The target was a DUF982 domain-containing protein from Nitrobacteraceae.

Target sequence: MRYRTNQGLLIEAETSAGAIRRLRESSWNEQNLSDEAYMEAVADRMFQEGIHVSTLSPDMFIAGLLRGGLLTREPDDTQPDAANQEADRK

Starting nanobody, numbered sequentially along the chain: QLQLVESGGGLVQAGGSMRLSCAASGTVNIYVIGWHRQAPGKQRELVAKIEGDSTNYDDSVKGRFTISRDNTKNTVYLQMNSLKVEDTAVYYCAAILYSGPPGDYWGQGTQVTVSS

Structure prediction before any mutation:
């Protein structure tokens, strides 16, 4: 799975938990938290925007970041023709 | 959207003083803000930070550097006293927002050169 942050950082991970670890490791202030504490810190900050991000599972947390616009999912390098079909629907 | 602009760097003699400024553009709530530095051939390191009411300093600058905030100007300062040649570095301001994207925000840096 490939994600891009709003700062242009590319995150490649096999799982949502792996993506969270990569995000945490990129933070200058929070890299020493546990992955779970990092998720909770981010969710608390997002609450001020009125965006509720679940910390019940890694998958639910990543879905929350995608809805909040903090991550954008990018296709894999070998993406099949499905991406071209989506572009044609314009 | 947050932009950070550092200023106040330059050339100073050892034993001298200098104040750096980090101006934040936009009406955003900053969760934590800090000064980092990168000397030639070294990794970037945290120098000082403000998180809420708490301040933290690297041991190499304790007693010589003071971080402060002026919320009315949305500006953070680093007062550097008793400067040493080893303080020579590019100094960066960095922030994390309460209500923003999870990515880090960085300024472009300001050069501080301490001559003997």
């Amino acid at each position: 799975m490939r994600y891009r942050t709003n700062q242009g950082l590319l995150i490649e991970a096999e799982t949502s938990a792996g993506a969270i670890r990569r995000l945490r490791e990129s933070s200058w202030n929070e890299q020493n938290l546990s992955d779970e504490a990092y998720m909770e810190a981010v969710a608390d900050r997002m609450f001020q925007e009125g965006i509720h991000v679940s910390t019940l599972s890694p998958d639910m947390f990543i879905a929350g970041l995608l809805r909040g616009g903090l991550l954008t999912r990018e296709p894999d390098d070998t993406q099949p023709d499905a991406a071209n079909q989506e572009a044609d629907r314009k | 959207q947050l932009q950070l602009v550092e200023s106040g760097g330059g050339l100073v003699q050892a034993g001298g003083s200098m104040r750096l400024s980090c101006a934040a553009s936009g009406t955003v709530n900053i969760y934590v803000i800090g000064w980092h530095r990168q000397a030639p051939g070294k990794q970037r390191e945290l120098v000082a930070k403000i998180e809420g009411d708490s301040t933290n300093y690297d041991d190499s600058v304790k007693g010589r550097f003071t971080i402060s905030r002026d919320n009315t100007k949305n500006t953070v300062y680093l007062q550097m006293n008793s400067l040493k040649v080893e303080d020579t570095a590019v100094y960066y301001c960095a922030a994390i927002l309460y209500s923003g994207p999870p990515g880090d925000y960085w300024g472009q840096g300001t050069q501080v050169t301490v001559s003997s």

Every structure and outcome here was a computed prediction, not a laboratory measurement.

The first mutant carried p.Pro101Tyr in the binder's CDR3 loop, where proline rested against target Asn6 and Leu70. Once this replacement was made, the binder was predicted to bind more loosely. The mutant could not be placed reliably, so no new contacts explained the loss. The starting design remained the baseline.

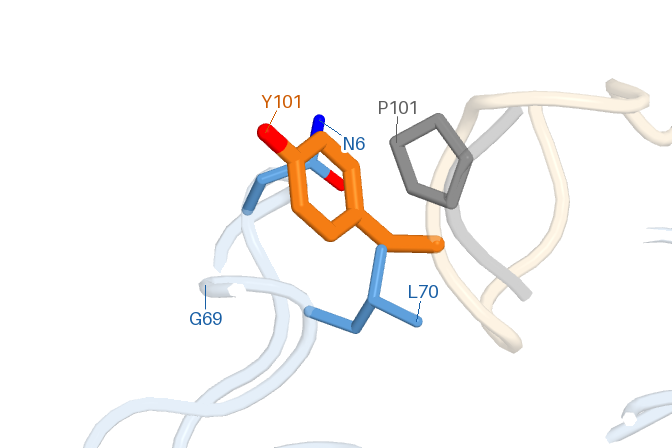
The p.Pro101Tyr site, with the old side chain gray, the new one orange, and target Asn6, Gly69 and Leu70 blue. Throughout, dashed lines are the polar contacts of just the one model drawn; the discussion ignores those that don't recur across predictions.

The replacement p.Gly103Thr added a side chain where CDR3 only grazed target Gln7. With it in the binder, predicted affinity held about level, and the baseline stood. Threonine reached target Leu9, apparently for little net benefit.

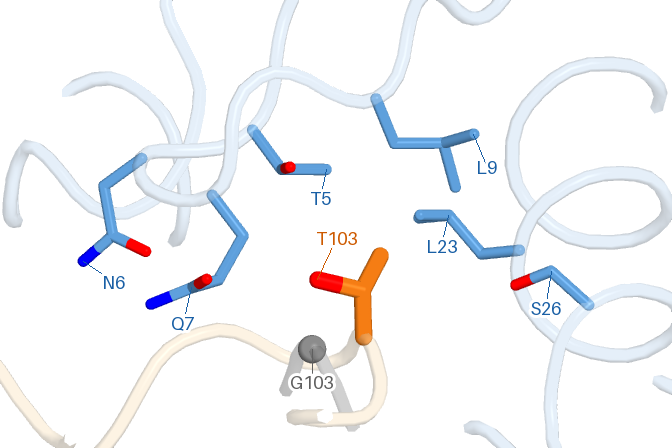
The replacement p.Gly103Thr near target Asn6, Gln7 and Leu9.

Next, p.Ile33Tyr was paired with p.Asp104Leu. Ile33 in CDR1 brushed target Trp28, while Asp104 in CDR3 lay against target Ser27 and Trp28 and hydrogen-bonded to the latter's backbone. When we introduced both, we saw far looser modelled binding. No dependable pose emerged. Leucine's side chain cannot hydrogen-bond, a plausible cost, although the bulky tyrosine may also have mattered.

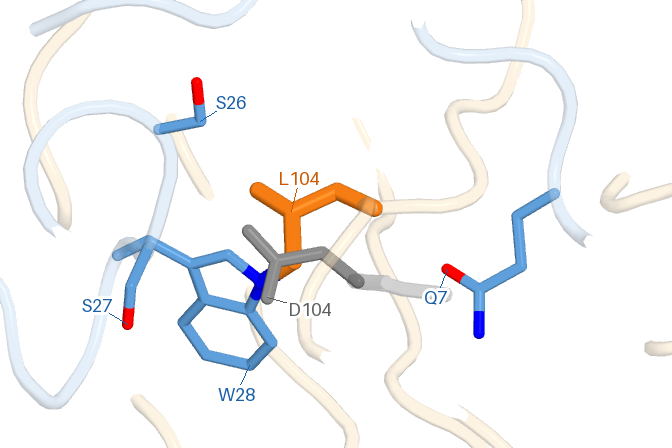
The replacement p.Asp104Leu beside target Gln7, Ser27 and Trp28.

Another mutant combined p.Asn29Thr, at a CDR1 position without lasting target contact, and p.Ser99Lys, where CDR3 touched target Glu49. Once both were in place, the binder was expected to bind far more loosely. Lysine near glutamate might have looked attractive, but the pose was too uncertain to show a salt bridge or explain the loss.

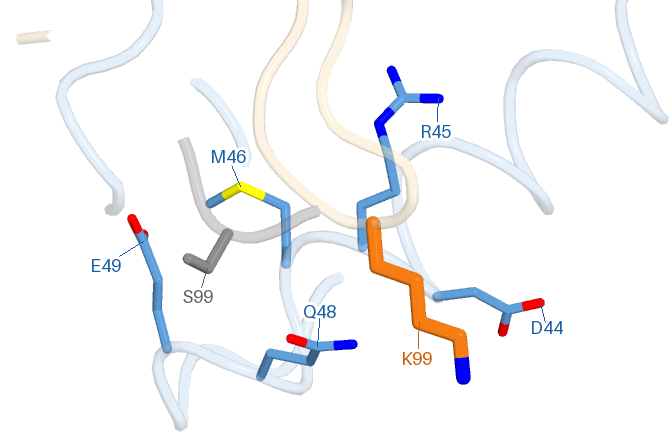
The replacement p.Ser99Lys, overlaid on the baseline pose near target Arg45, Gln48 and Glu49.

The replacements p.Ile96Trp and p.Asp104His put rings at two CDR3 positions that both contacted target Trp28. With these in the binder, computed affinity fell steeply. The complex was left ill-defined. Crowding around that target tryptophan or loss of the aspartate's hydrogen bond could have been responsible.

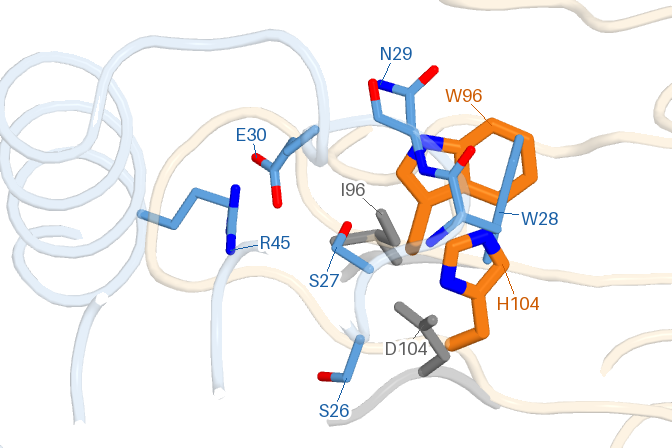
The replacements p.Ile96Trp and p.Asp104His, overlaid on the baseline pose near target Ser27, Trp28 and Arg45.

In p.Gly100Asp, aspartate replaced a CDR3 glycine that skimmed target Met46 and Leu70. When we introduced it, we saw far tighter predicted binding, and this mutant became the baseline. Asp100 lay against and hydrogen-bonded to target Asn6, and formed a backbone hydrogen bond with target Gln7. Binder Pro101 shifted from target Leu70 to Val42 and Met46. Replacing flexible glycine may have settled the loop, beyond any value of the new bonds.

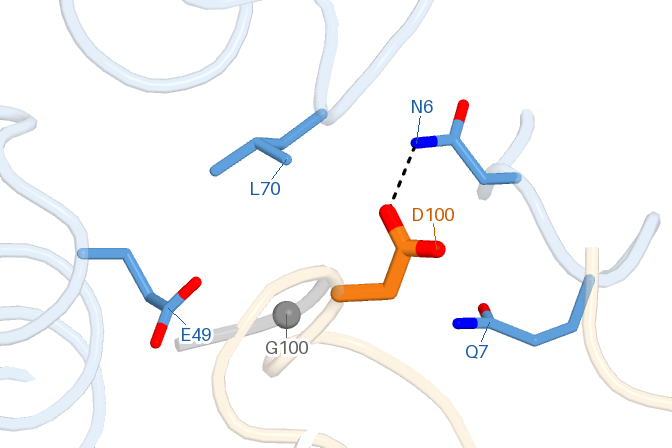
The replacement p.Gly100Asp with target Asn6, Gln7, Glu49 and Leu70.

The next mutant added p.Glu51Gln and p.Pro102Leu. Glu51 in CDR2 scarcely met target Asn29, while Pro102 in CDR3 sat against target Leu23, Leu65 and Leu70. Once both were made, the binder was predicted to bind much as before, and neither was kept. Leucine additionally reached target Val42, but binder Asp100 lost its hold on target Asn6, so gains and losses may have cancelled.

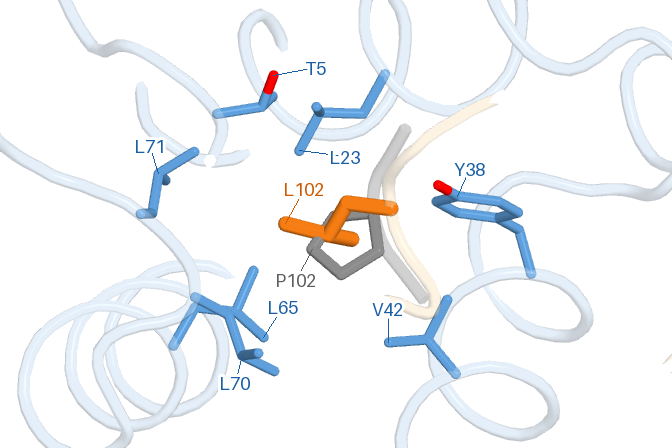
The replacement p.Pro102Leu among target Leu23, Val42, Leu65 and Leu70.

Two binder tyrosines changed in p.Tyr31Ser and p.Tyr105His. The first, in CDR1, leaned on target Arg45, and the second, in CDR3, on target Gln7. With this pair in the binder, predicted affinity dropped sharply. No trustworthy arrangement was found. The smaller side chains perhaps gave up useful packing at one or both sites.

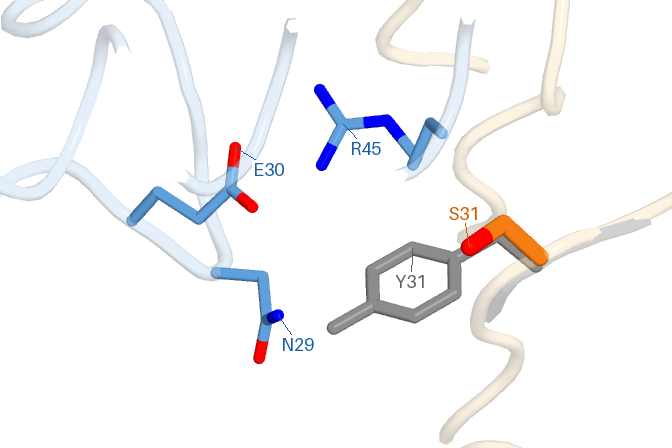
The replacement p.Tyr31Ser near target Asn29, Glu30 and Arg45.

The replacements p.Tyr31Trp and p.Asp104Glu enlarged the ring facing target Arg45 and lengthened the acid facing target Ser27 and Trp28. When we introduced them, we saw much looser computed binding. Both residues kept their contacts and the new tryptophan also reached target Glu30, while binder Asp100 lost its backbone bond with target Gln7. The extra size may have strained the fit, but the contacts did not explain so large a drop.

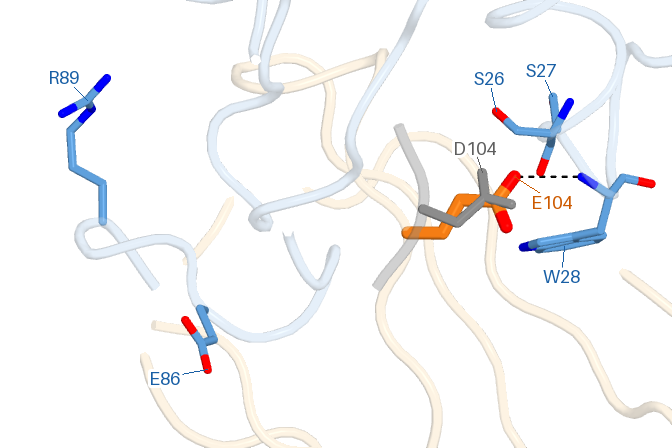
The replacement p.Asp104Glu beside target Ser26, Ser27 and Trp28.

With p.Gly103Asn we returned to a CDR3 glycine, now lightly touching target Gln7 and Tyr38. Once it was replaced, the binder was expected to bind more loosely. Asparagine hydrogen-bonded to target Thr5 and Asn6, but contacts with target Glu49 disappeared, as did the bond from binder Asp100 to target Asn6. Since threonine had been tolerated earlier, the cost may have come from accommodating asparagine in this version of the loop.

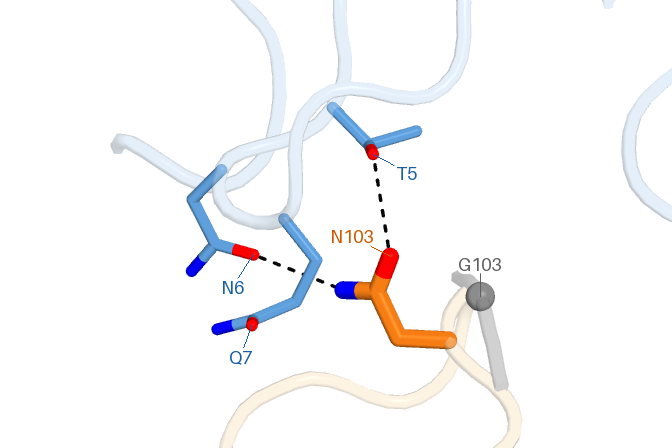
The replacement p.Gly103Asn with target Thr5, Asn6 and Gln7.

Adjacent CDR3 prolines changed in p.Pro101Ala and p.Pro102Leu. The first touched target Val42 and Met46, and the second target Leu23, Leu65 and Leu70. With both replacements in the binder, predicted affinity rose, and they joined p.Gly100Asp in the baseline. Ala101 made a backbone hydrogen bond with target Arg45, while Leu102 kept the proline's partners and added target Val42 and Leu71. The same leucine had brought no gain alongside p.Glu51Gln, so alanine may have freed the loop to seat it better, though neither was tested alone.

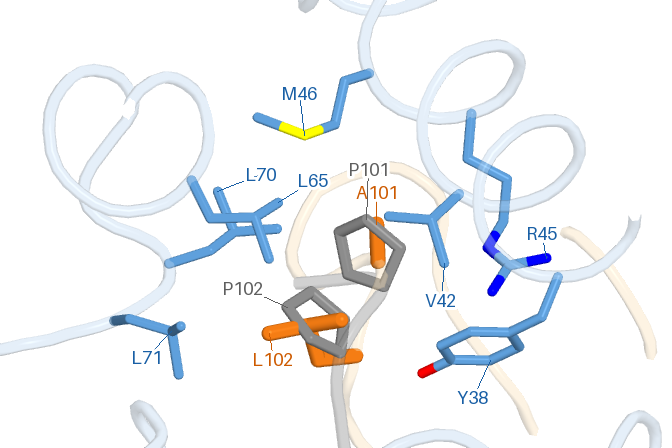
The replacements p.Pro101Ala and p.Pro102Leu among target Val42, Arg45, Leu65, Leu70 and Leu71.

The pair p.Asp100Asn and p.Asp104Arg removed two CDR3 acids. Asp100 by now only brushed target Asn6 and Gln7, whereas Asp104 had hydrogen bonds with target Gln7 and Trp28. When we introduced the pair, we saw far looser predicted binding. The mutant had no reliable placement. Long, positive arginine probably could not fill the aspartate's role, although the asparagine's share was unknown.

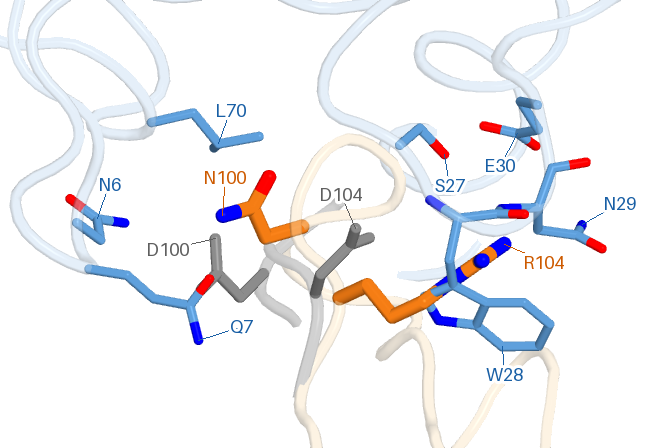
The replacements p.Asp100Asn and p.Asp104Arg, overlaid on the baseline pose near target Asn6, Gln7, Ser27 and Trp28.

The replacement p.Leu102Trp enlarged the CDR3 residue nestled among target Leu23, Val42, Leu65, Leu70 and Leu71. Once it was made, the binder was modelled as binding far more loosely. Tryptophan lost target Val42 and Leu65 and met target Thr5 instead, suggesting that its rigid rings were too large to sit where leucine had.

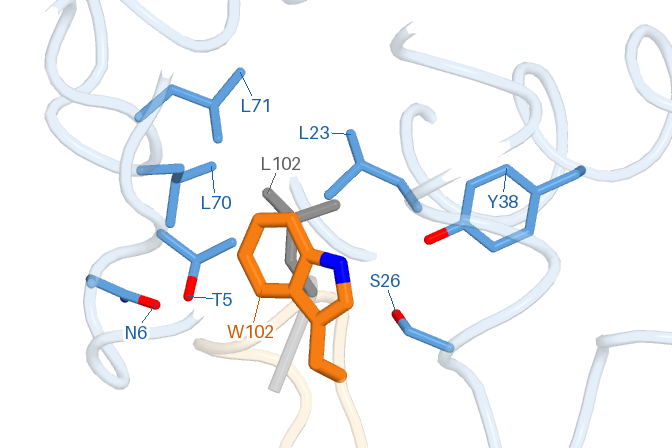
The replacement p.Leu102Trp with target Thr5, Leu23, Leu70 and Leu71.

Another mutant joined p.Glu51Thr with p.Tyr98Lys. Binder Glu51 lay near the like-charged target Glu30, and Tyr98 in CDR3 covered target Arg45, Gln48 and Glu49. With both in the binder, computed affinity fell a long way. Threonine made no lasting contact, while lysine hydrogen-bonded to target Gln48 but left Arg45. Trading an aromatic ring for a positive charge near that arginine may have outweighed any relief of repulsion between the glutamates.

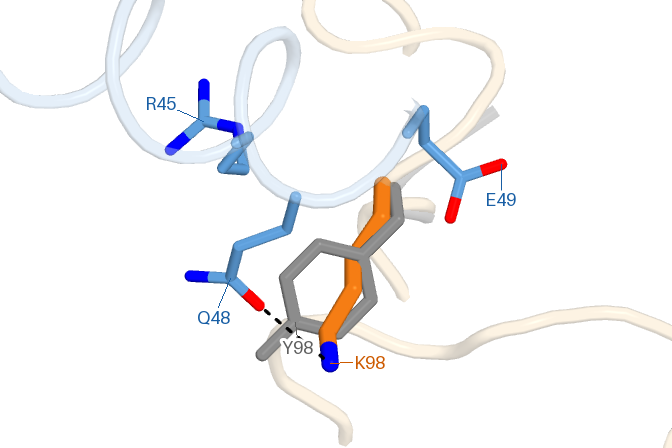
The replacement p.Tyr98Lys beside target Arg45, Gln48 and Glu49.

In CDR3, p.Ile96Leu altered a residue touching target Trp28 and Arg45, and p.Leu102His altered the one in the target's leucine-rich patch. When we introduced both, we saw much looser modelled binding. Leu96 added target Asn29 and Glu30, but His102 left the patch for target Thr5, Leu9, Ser26 and Ser27, and binder Asp104 lost its grip on target Trp28. Polar histidine may have pulled the loop out of position, though its effect was not isolated.

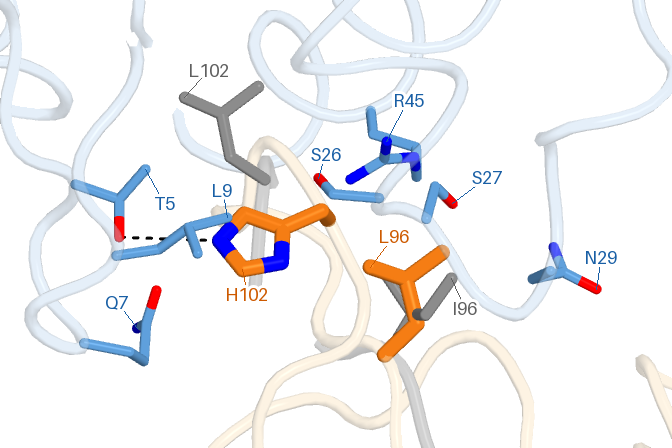
The replacements p.Ile96Leu and p.Leu102His near target Thr5, Leu9, Ser27, Asn29 and Arg45.

The replacements p.Tyr31Asp and p.Leu102Tyr changed the CDR1 ring against target Arg45 and the CDR3 leucine in the hydrophobic patch. Once both were in place, the binder was predicted to bind far more loosely. Its position was too uncertain to give contacts. Tyrosine may have fitted the patch poorly, as tryptophan seemed to, and an opposite charge may not have made up for ring packing on the arginine.

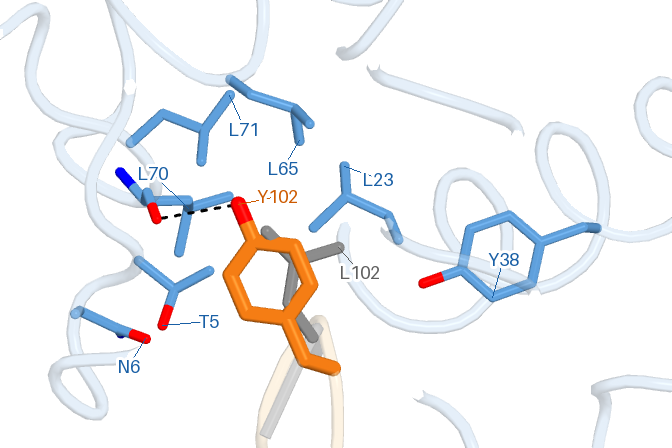
The replacement p.Leu102Tyr among target Leu23, Leu65, Leu70 and Leu71.

The best design overall carried p.Gly100Asp, p.Pro101Ala and p.Pro102Leu. Its interface was confidently modelled, and it was predicted to bind far more tightly than the starting nanobody.

Final sequence: QLQLVESGGGLVQAGGSMRLSCAASGTVNIYVIGWHRQAPGKQRELVAKIEGDSTNYDDSVKGRFTISRDNTKNTVYLQMNSLKVEDTAVYYCAAILYSDALGDYWGQGTQVTVSS

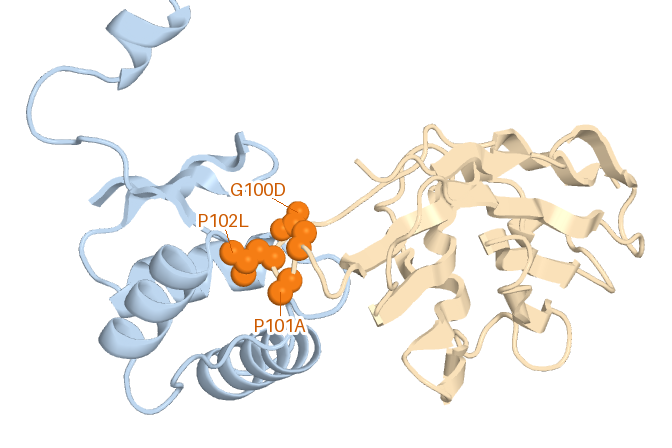
The final complex, with the target pale blue, the binder pale orange and the replaced side chains as orange spheres.

The predictions favored a binder that engaged three parts of the target. Target Trp28 was surrounded by binder Val32, His36, Ala94, Ile96 and Trp106, with binder Asp104 hydrogen-bonding to its backbone. That short acid looked worth keeping, since every mutant lacking it fared far worse, although each carried a second replacement. The target helix bearing Arg45 appeared to prefer tyrosines at binder positions 31 and 98, again judging from paired replacements. The hydrophobic patch of target Leu23, Val42, Leu65, Leu70 and Leu71 suited an aliphatic residue at binder position 102, best of all leucine preceded by alanine. Aspartate in place of glycine at binder position 100 gave the clearest single gain, perhaps by shaping the loop.

The predictions argued against aromatic residues at binder position 102, tyrosine at 101 and asparagine at 103, and gave no support to adding positive charges to CDR3. Extra contacts alone did not ensure better predicted binding.